Researcher: The target is bacterial dephospho-CoA kinase: MDKEINKVYPGKTNIIGITGGVGAGKSTVLGYIGEHYNCRIILSDDVANDIKKKGYPAYDKLVELLGEGILGADGEIDRGKMASAIFNNKNMLKNVNNILHPAVNTFIINIIEDEKARGELDFVFVEAALLIENGYDKIADELWYVYASENVRRQRLRSSRGYSDEKITDILGKQLDDATFRKHCQFVIDNSGSLQEAAAQIDQRLSEFETR

The starting nanobody, numbered sequentially along its chain, is: EVQLVESGGGLVQPGGSLRLSCAASGFTFDDYYMYWVRQAPGKGLEWVSEIDDDNSKKKYPQSVRGRFTISRDNAKNTLYLQMNSLRPEDTAVYYCAKSDYSFDSIISYGGEVVRGQGTLVTVSS

The predicted pose of the binder on its target:
């Protein structure tokens, strides 16, 4: 029971960005953190889906850009109709991204600023594919790299997806290399082994944020 | 240098079947989401199908669900659309298209949608 870890963090909410390659186990790491720490976990893809809903400024901008024809019967953006609208104009994808990318980033930054102002959480974790490009390295206290050895990532992809070795090699060859992740991240979680081993690394690193 | 060449269109009676093919070259086929879109006479482009980069997730609008099947052969750089139970309203020019994104994702810096020249499907009694 994580309540036996009776640590006091200063009245400061720490912001940590999470990144890592396919098959490294980011969701397992984030699951452990969410169960054991007083924190909020923000997944950028979940934010993107939420801010496209009725009531958000991005929804209004997308409807203005693409037309009311992208709406389903419930007034929400219909995936297929939005896809058709994008295909009708070759520049439309760029225009959609120019709305969505800043809207997601602004929404996440506002969450971070609100949580820091309230001071009720010890941590906010942000998982996003483009952390550095969107300036999170200047906002986050640390960026973390979730690492797993190539053999482990291959085995996880083989058993979870049934991919051939040729397909796995192709997938892994498209990712940022280990050196690039390490260059941009202040902490590395080795998730090649058990959850207990990854949890120990997480616990050790997060203990360094205590008042000292 | 990116080329997408559709084939397999033709004249078919209602209730019939056709299989479309798209030969891809000039890019790493496995890296991209692939799509079929169509344009009926006098209408705009309509999305018909999406397949992810590893042939695991396939999506369709209601208008074709259960009748059309998208597939890909990454070893041959070829995209397919099996069209069954064809209706007169399926008459269109069908285009193969690529993109580095799913429509559910916001992560597509410099993303592009590239399509081929199309193949005509006519469904007529």
């Amino acid at each position: 029971m994580d309540k036996e870890i009776n640590k006091v963090y200063p009245g400061k909410t720490n912001i940590i960005g999470i990144t890592g390659g396919v098959g490294a186990g980011k969701s397992t790491v984030l699951g452990y953190i969410g169960e054991h720490y007083n924190c909020r976990i923000i997944l950028s893809d979940d934010v993107a889906n939420d801010i496209k809903k009725k009531g958000y400024p991005a929804y209004d901008k997308l409807v203005e850009l693409l037309g009311e024809g992208i709406l389903g019967a419930d007034g929400e953006i219909d995936r297929g109709k939005m896809a058709s609208a994008i295909f009708n104009n070759k520049n439309m994808l760029k225009n959609v991204n120019n709305i969505l990318h800043p809207a997601v980033n602004t929404f996440i930054i506002n969450i971070i600023e609100d949580e820091k102002a309230r001071g009720e959480l010890d941590f906010v974790f942000v998982e996003a594919a483009l952390l550095i490009e969107n300036g999170y390295d200047k906002i986050a206290d640390e960026l973390w790299y979730v690492y797993a050895s190539e053999n482990v990532r291959r085995q996880r992809l083989r058993s979870s997806r049934g991919y051939s070795d040729e397909k796995i090699t192709d997938i892994l060859g498209k990712q940022l290399d280990d050196a690039t992740f390490r260059k941009h991240c202040q902490f590395v979680i080795d998730n090649s082994g058990s959850l207990q081993e990854a949890a120990a690394q997480i616990d050790q690193r997060l203990s360094e944020f205590e008042t000292r | 240098e990116v080329q997408l060449v559709e084939s397999g269109g033709g004249l078919v009676q209602p209730g019939g079947s056709l299989r479309l093919s798209c030969a891809a070259s000039g890019f790493t086929f496995d890296d991209y989401y692939m799509y079929w879109v169509r344009q009926a006479p006098g209408k705009g482009l309509e999305w018909v199908s999406e397949i992810d980069d590893d042939n695991s997730k396939k999506k369709y609008p209601q208008s074709v669900r259960g009748r059309f099947t998208i597939s890909r052969d990454n070893a041959k750089n070829t995209l397919y659309l099996q069209m069954n139970s064809l209706r007169p309203e399926d008459t269109a020019v069908y285009y193969c298209a690529k993109s580095d994104y799913s429509f559910d994702s916001i992560i597509s810096y410099g993303g592009e949608v590239v399509r081929g020249q199309g193949t005509l499907v006519t469904v007529s009694s």

Modeller: All structures and binding effects here are computed predictions, not experimental findings.

Researcher: The first round changes the binder's S to T at position 108 and V to A at position 113. What happens?

Modeller: Predicted binding is weaker. In CDR3, S108 only grazes target L93, N97 and H101, while V113 rests against target F87. Alanine may cover that ring poorly, but the variant has no reliable pose, and either mutation could be responsible.

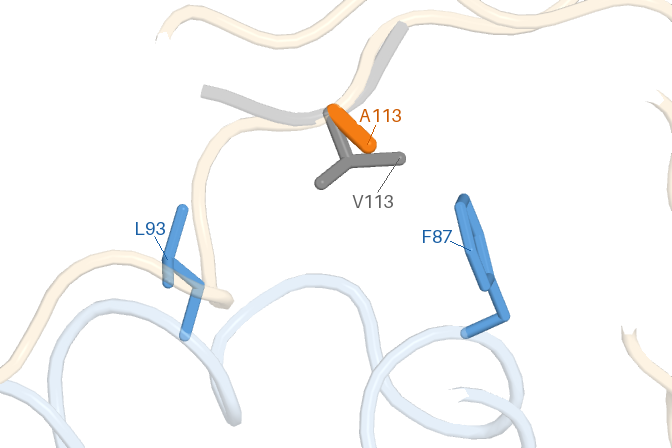
V to A at position 113 is overlaid on the earlier pose, with the old side chain gray, the new one orange, and target F87 and L93 blue. Here and below, any dashes link polar atoms that lie close in one sampled model; the discussion ignores those that don't recur across predictions.

Researcher: What about Y to W at position 35, in CDR1?

Modeller: That is a predicted loss. Y35 also lies against target F87. Tryptophan's larger ring may not fit there, though the variant cannot be placed confidently.

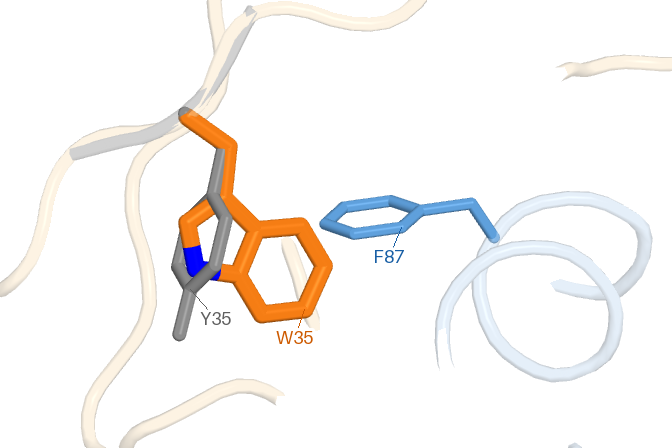
Y to W at position 35 is overlaid on the earlier pose beside target F87.

Researcher: And I to S at position 106 with Y to M at position 109?

Modeller: The pair is predicted to destabilize the complex. I106 nestles among target A48, L100, H101 and V104, and Y109 meets target L130. The new contacts are uncertain, but giving up nonpolar surface in CDR3 is a plausible cost.

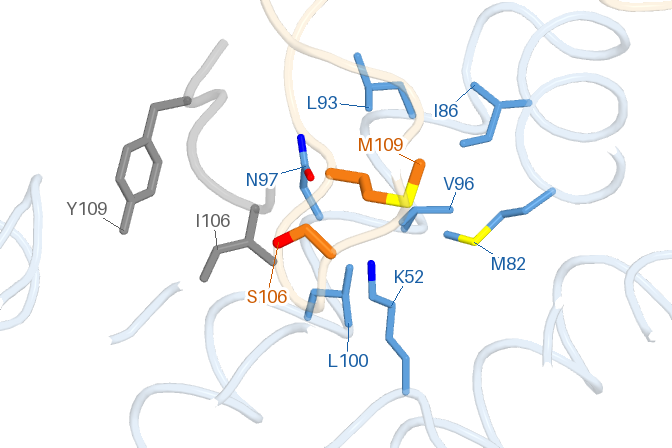
I to S at position 106 and Y to M at position 109 are overlaid on the earlier pose near target L93, V96 and L100.

Researcher: Next, D to T at position 31 and V to I at position 113?

Modeller: Predicted binding is stronger, and this becomes the baseline. D31 has a salt bridge to target K174 but sits near the like-charged target D170. Neutral T31 hydrogen-bonds to D170 and touches target K167, plausibly relieving repulsion. I113 keeps the contact with target F87 and may contribute too.

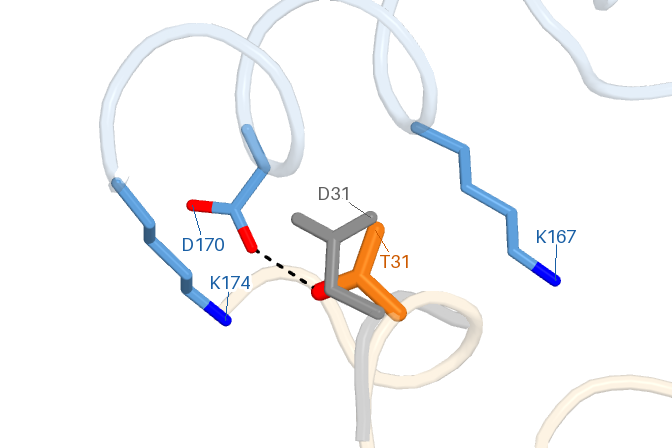
D to T at position 31 appears near target K167, D170 and K174, with the old binder overlaid on the new pose.

Researcher: How about D to R at position 30 with F to Q at position 103?

Modeller: A large predicted loss follows, with no dependable pose. D30 contacts target K167, which could repel arginine. F103 fits against target A83, I86 and F87, a nonpolar patch that probably suits glutamine poorly.

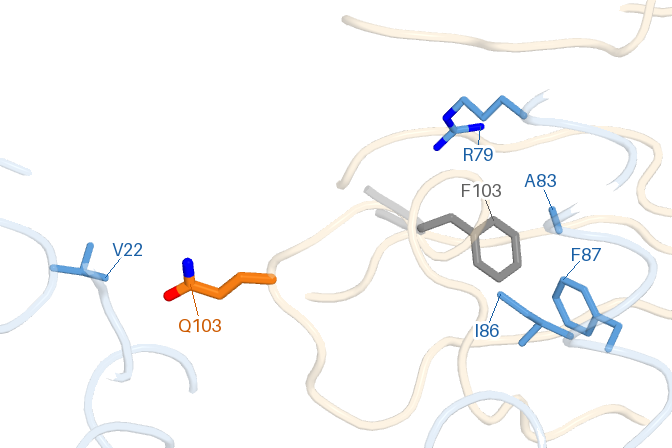
F to Q at position 103 is overlaid on the earlier pose near target A83, I86 and F87.

Researcher: S to I at position 108 and I to K at position 113?

Modeller: Predicted binding is much weaker. S108 only brushes target H101 and L130, whereas I113 leans on target F87. A charge beside that ring may be costly, but the variant's placement is unresolved and neither mutation is isolated.

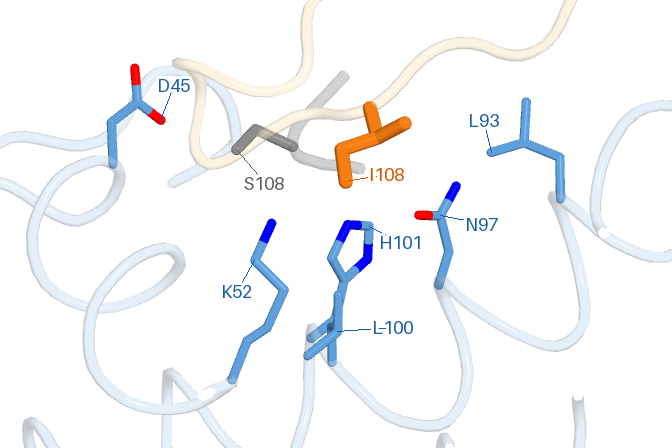
S to I at position 108 is overlaid on the earlier pose near target N97, L100 and H101.

Researcher: What follows from Y to F at position 32 and D to S at position 104?

Modeller: They are predicted to destabilize the complex greatly, leaving no trustworthy pose. Y32 skims target D170 and K174, while D104 forms a salt bridge with target R79. Serine lacks that charge, a likely cost, although the lost tyrosine hydroxyl could also matter.

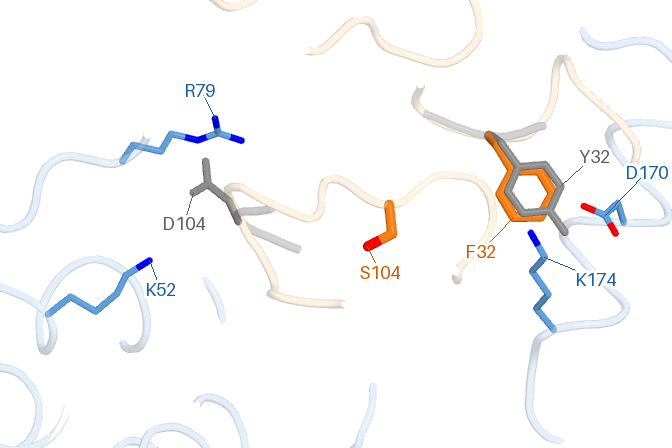
Y to F at position 32 and D to S at position 104 are overlaid on the earlier pose near target R79, D170 and K174.

Researcher: And D to E at position 104 with S to Q at position 108?

Modeller: This round brings a predicted gain, and both mutations join the baseline. E104 preserves the salt bridge to target R79. Where serine hardly reaches the target, Q108 meets its A48 and makes a backbone hydrogen bond to its H101. Binder F103 also trades target F87 for R79 and M82, so the longer side chains may together reseat the loop.

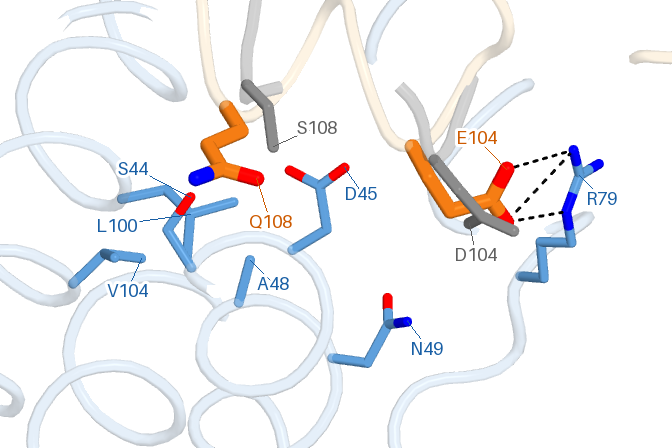
D to E at position 104 and S to Q at position 108 appear with target D45, A48 and R79.

Researcher: What does F to Q at position 103 do alone?

Modeller: Predicted binding is far weaker. F103 lies against target R79, M82, A83 and I86. The variant's contacts cannot be assigned, but the result suggests this patch needs a hydrophobic partner.

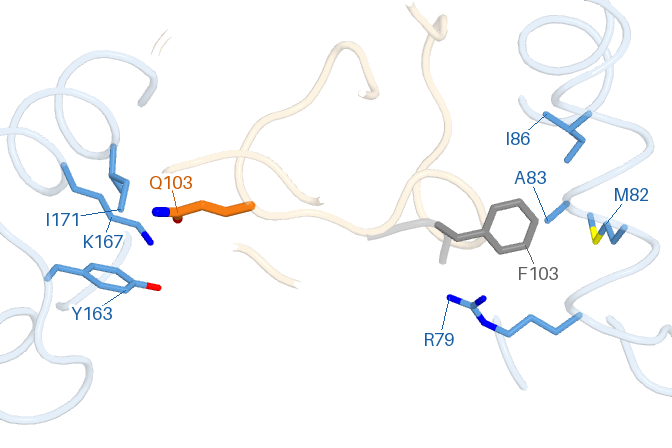
F to Q at position 103 is overlaid on the earlier pose near target R79, M82, A83 and I86.

Researcher: E to D at position 50 and Y to W at position 109?

Modeller: Together they give a predicted loss. In CDR2, either acid pairs with target R79. Y109 now hydrogen-bonds to target S44 and D45; W109 loses those bonds and lies against target H101, L130 and N134. The tyrosine hydroxyl may be worth more than extra ring surface.

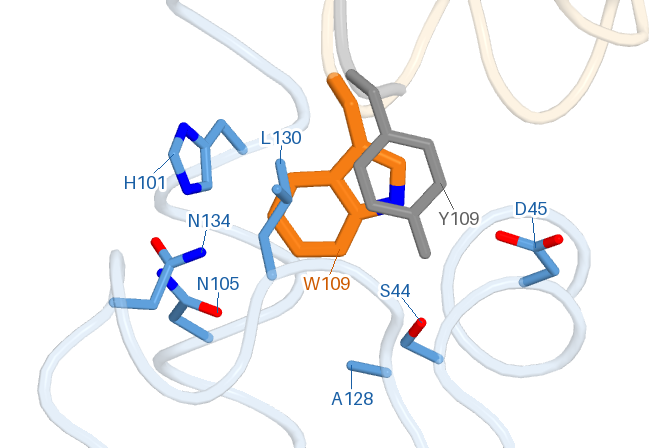
Y to W at position 109 appears with target S44, D45, H101, L130 and N134.

Researcher: What about T to H at position 28 and T to E at position 31?

Modeller: Predicted binding is weaker. Both threonines touch target D170, and neither replacement holds a steady contact. Binder D30 and D53 also lose interactions with target K167. Putting an acid back near D170 may push CDR1 away.

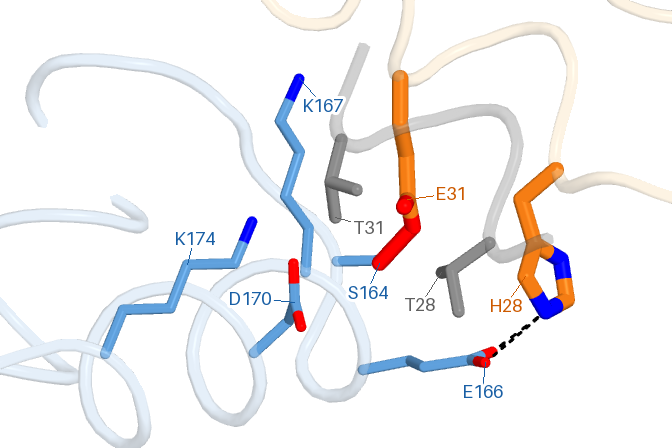
T to H at position 28 and T to E at position 31 appear with target K167, D170 and K174.

Researcher: And F to I at position 103?

Modeller: Predicted binding is essentially unchanged, so the baseline keeps F103. Isoleucine retains target R79, A83 and I86 and exchanges M82 for F87. Hydrophobic bulk seems sufficient without an aromatic ring.

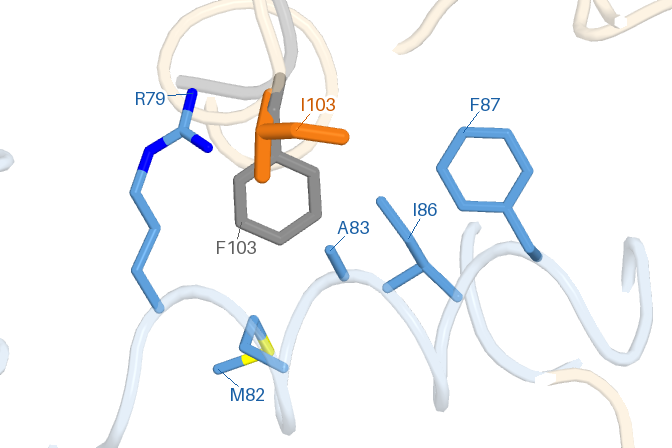
F to I at position 103 appears with target R79, M82, A83, I86 and F87.

Researcher: A to L at position 97 with G to Q at position 110?

Modeller: The predicted loss is large. A97 scarcely reaches target F87, and G110 scarcely reaches target N97. Leucine gains packing against F87, while glutamine finds no steady partner. The pose shifts, and binder I106 and I107 lose target L93, K52 and V96, suggesting that added bulk displaces CDR3.

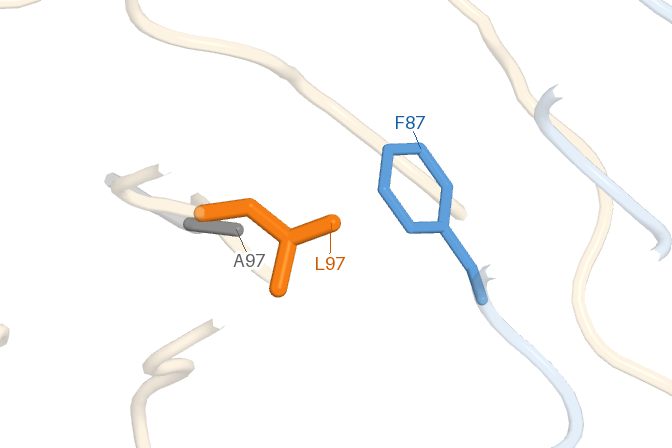
A to L at position 97 appears beside target F87.

Researcher: Next, T to V at position 28 and I to E at position 113?

Modeller: These are predicted to destabilize the complex severely. V28 touches target E166 but loses threonine's hydrogen bond to target D170. E113 stays against target F87 but loses target L93. As with lysine, charge probably suits that patch poorly, though both mutations may contribute.

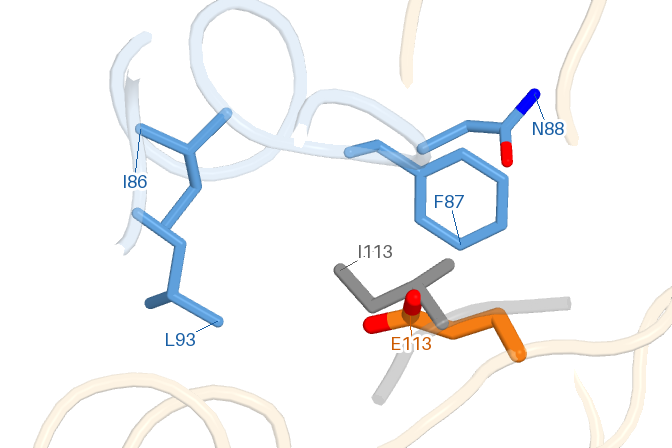
I to E at position 113 appears with target F87 and L93.

Researcher: How does F to A at position 103 fare?

Modeller: Predicted binding is much weaker. Alanine only grazes target A83 and I86, and binder I107 loses target K52, V96 and L100. A methyl group seems too small to anchor the loop as phenylalanine does.

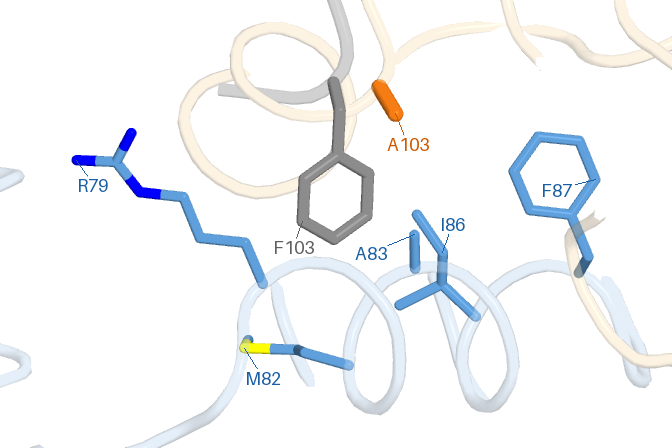
F to A at position 103 appears with target M82, A83 and I86.

Researcher: And Y to G at position 101?

Modeller: It is predicted to stabilize the complex and enters the baseline. Neither residue steadily touches the target at this stage, so contacts do not explain it. Glycine might let CDR3 bend more comfortably.

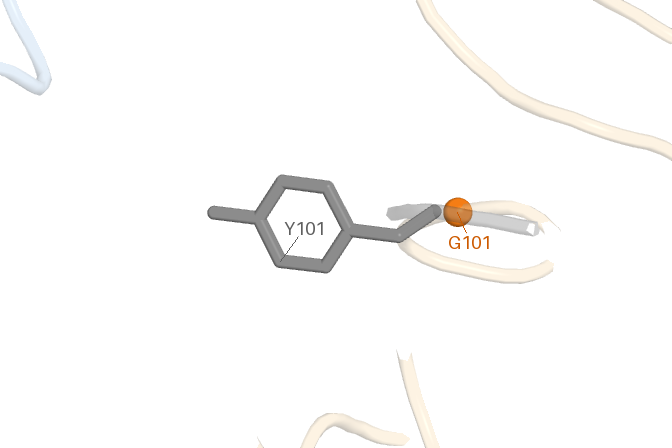
Y to G at position 101 appears with no target residue close enough to draw.

Researcher: F to Y at position 103 with I to L at position 106?

Modeller: That gives a predicted loss. Both keep their packing partners, and L106 adds a backbone hydrogen bond to target N97. However, binder Q108 loses its bond to N97, and framework L45 and W47 lose target F87, which may outweigh the addition.

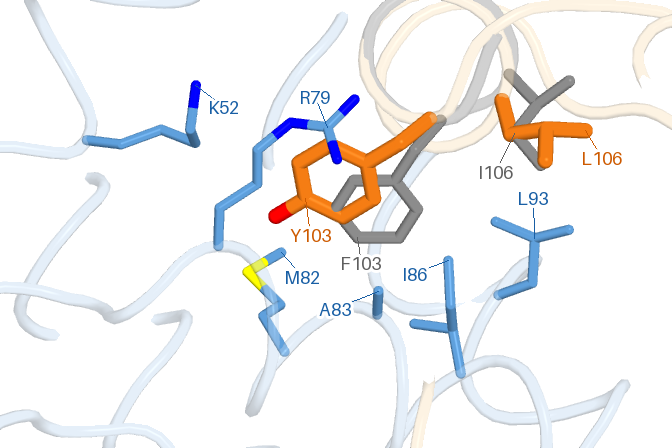
F to Y at position 103 and I to L at position 106 appear with target M82, I86 and L93.

Researcher: What about K to R at position 59 and G to A at position 111?

Modeller: Predicted binding is far weaker. Position 59 remains positive beside target R79, and position 111 still just brushes target L93. Binder Q108 and Y109 lose hydrogen bonds to target N97 and S44 respectively, but the contacts do not clearly explain so large an effect.

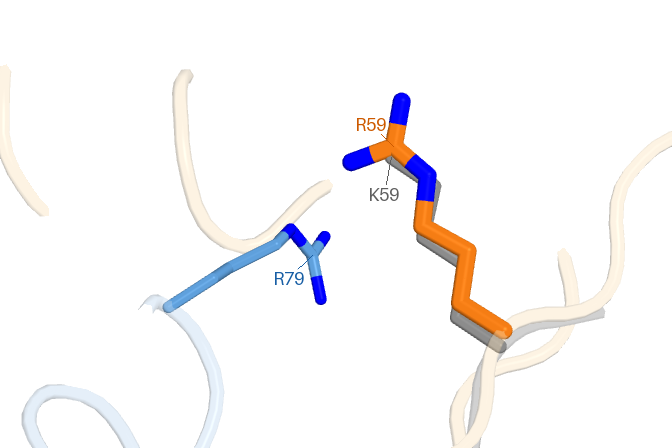
K to R at position 59 appears beside target R79.

Researcher: Which design is best overall?

Modeller: The one carrying T31, G101, E104, Q108 and I113. Its predicted binding is much stronger than at the start, with moderate confidence in the interface. Its sequence is: EVQLVESGGGLVQPGGSLRLSCAASGFTFDTYYMYWVRQAPGKGLEWVSEIDDDNSKKKYPQSVRGRFTISRDNAKNTLYLQMNSLRPEDTAVYYCAKSDGSFESIIQYGGEIVRGQGTLVTVSS

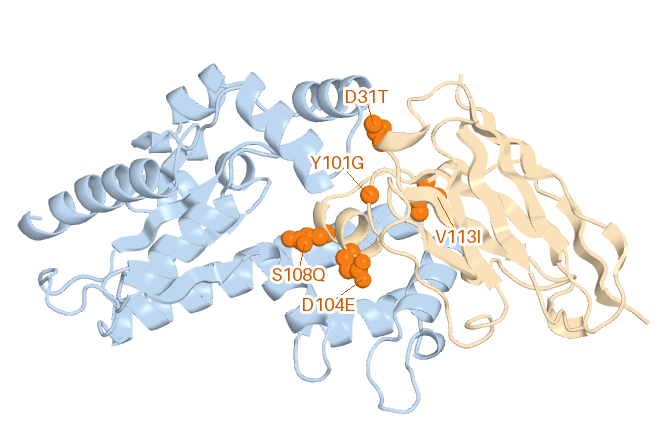
The final complex shows the target in pale blue and the binder in pale orange, with mutated side chains as orange spheres.

Researcher: What does this target want from a binder?

Modeller: The predictions favor hydrophobic cover over target M82, A83, I86, F87 and L93, supplied by binder F or I at 103, I106, I113, Y35 and framework V37, L45 and W47. Binder I107 extends that cover to target V96 and L100. They also favor acids at binder positions 50 and 104 for target R79, neutral threonines at 28 and 31 near target D170, Q108 reaching target A48, Y109 bonding to target S44 and D45, and glycine at 101.

They argue against alanine or glutamine at binder position 103. Less certainly, because these mutations come in pairs, they disfavor charge at 113, acid at 31, and added bulk at 97, 110 or 111.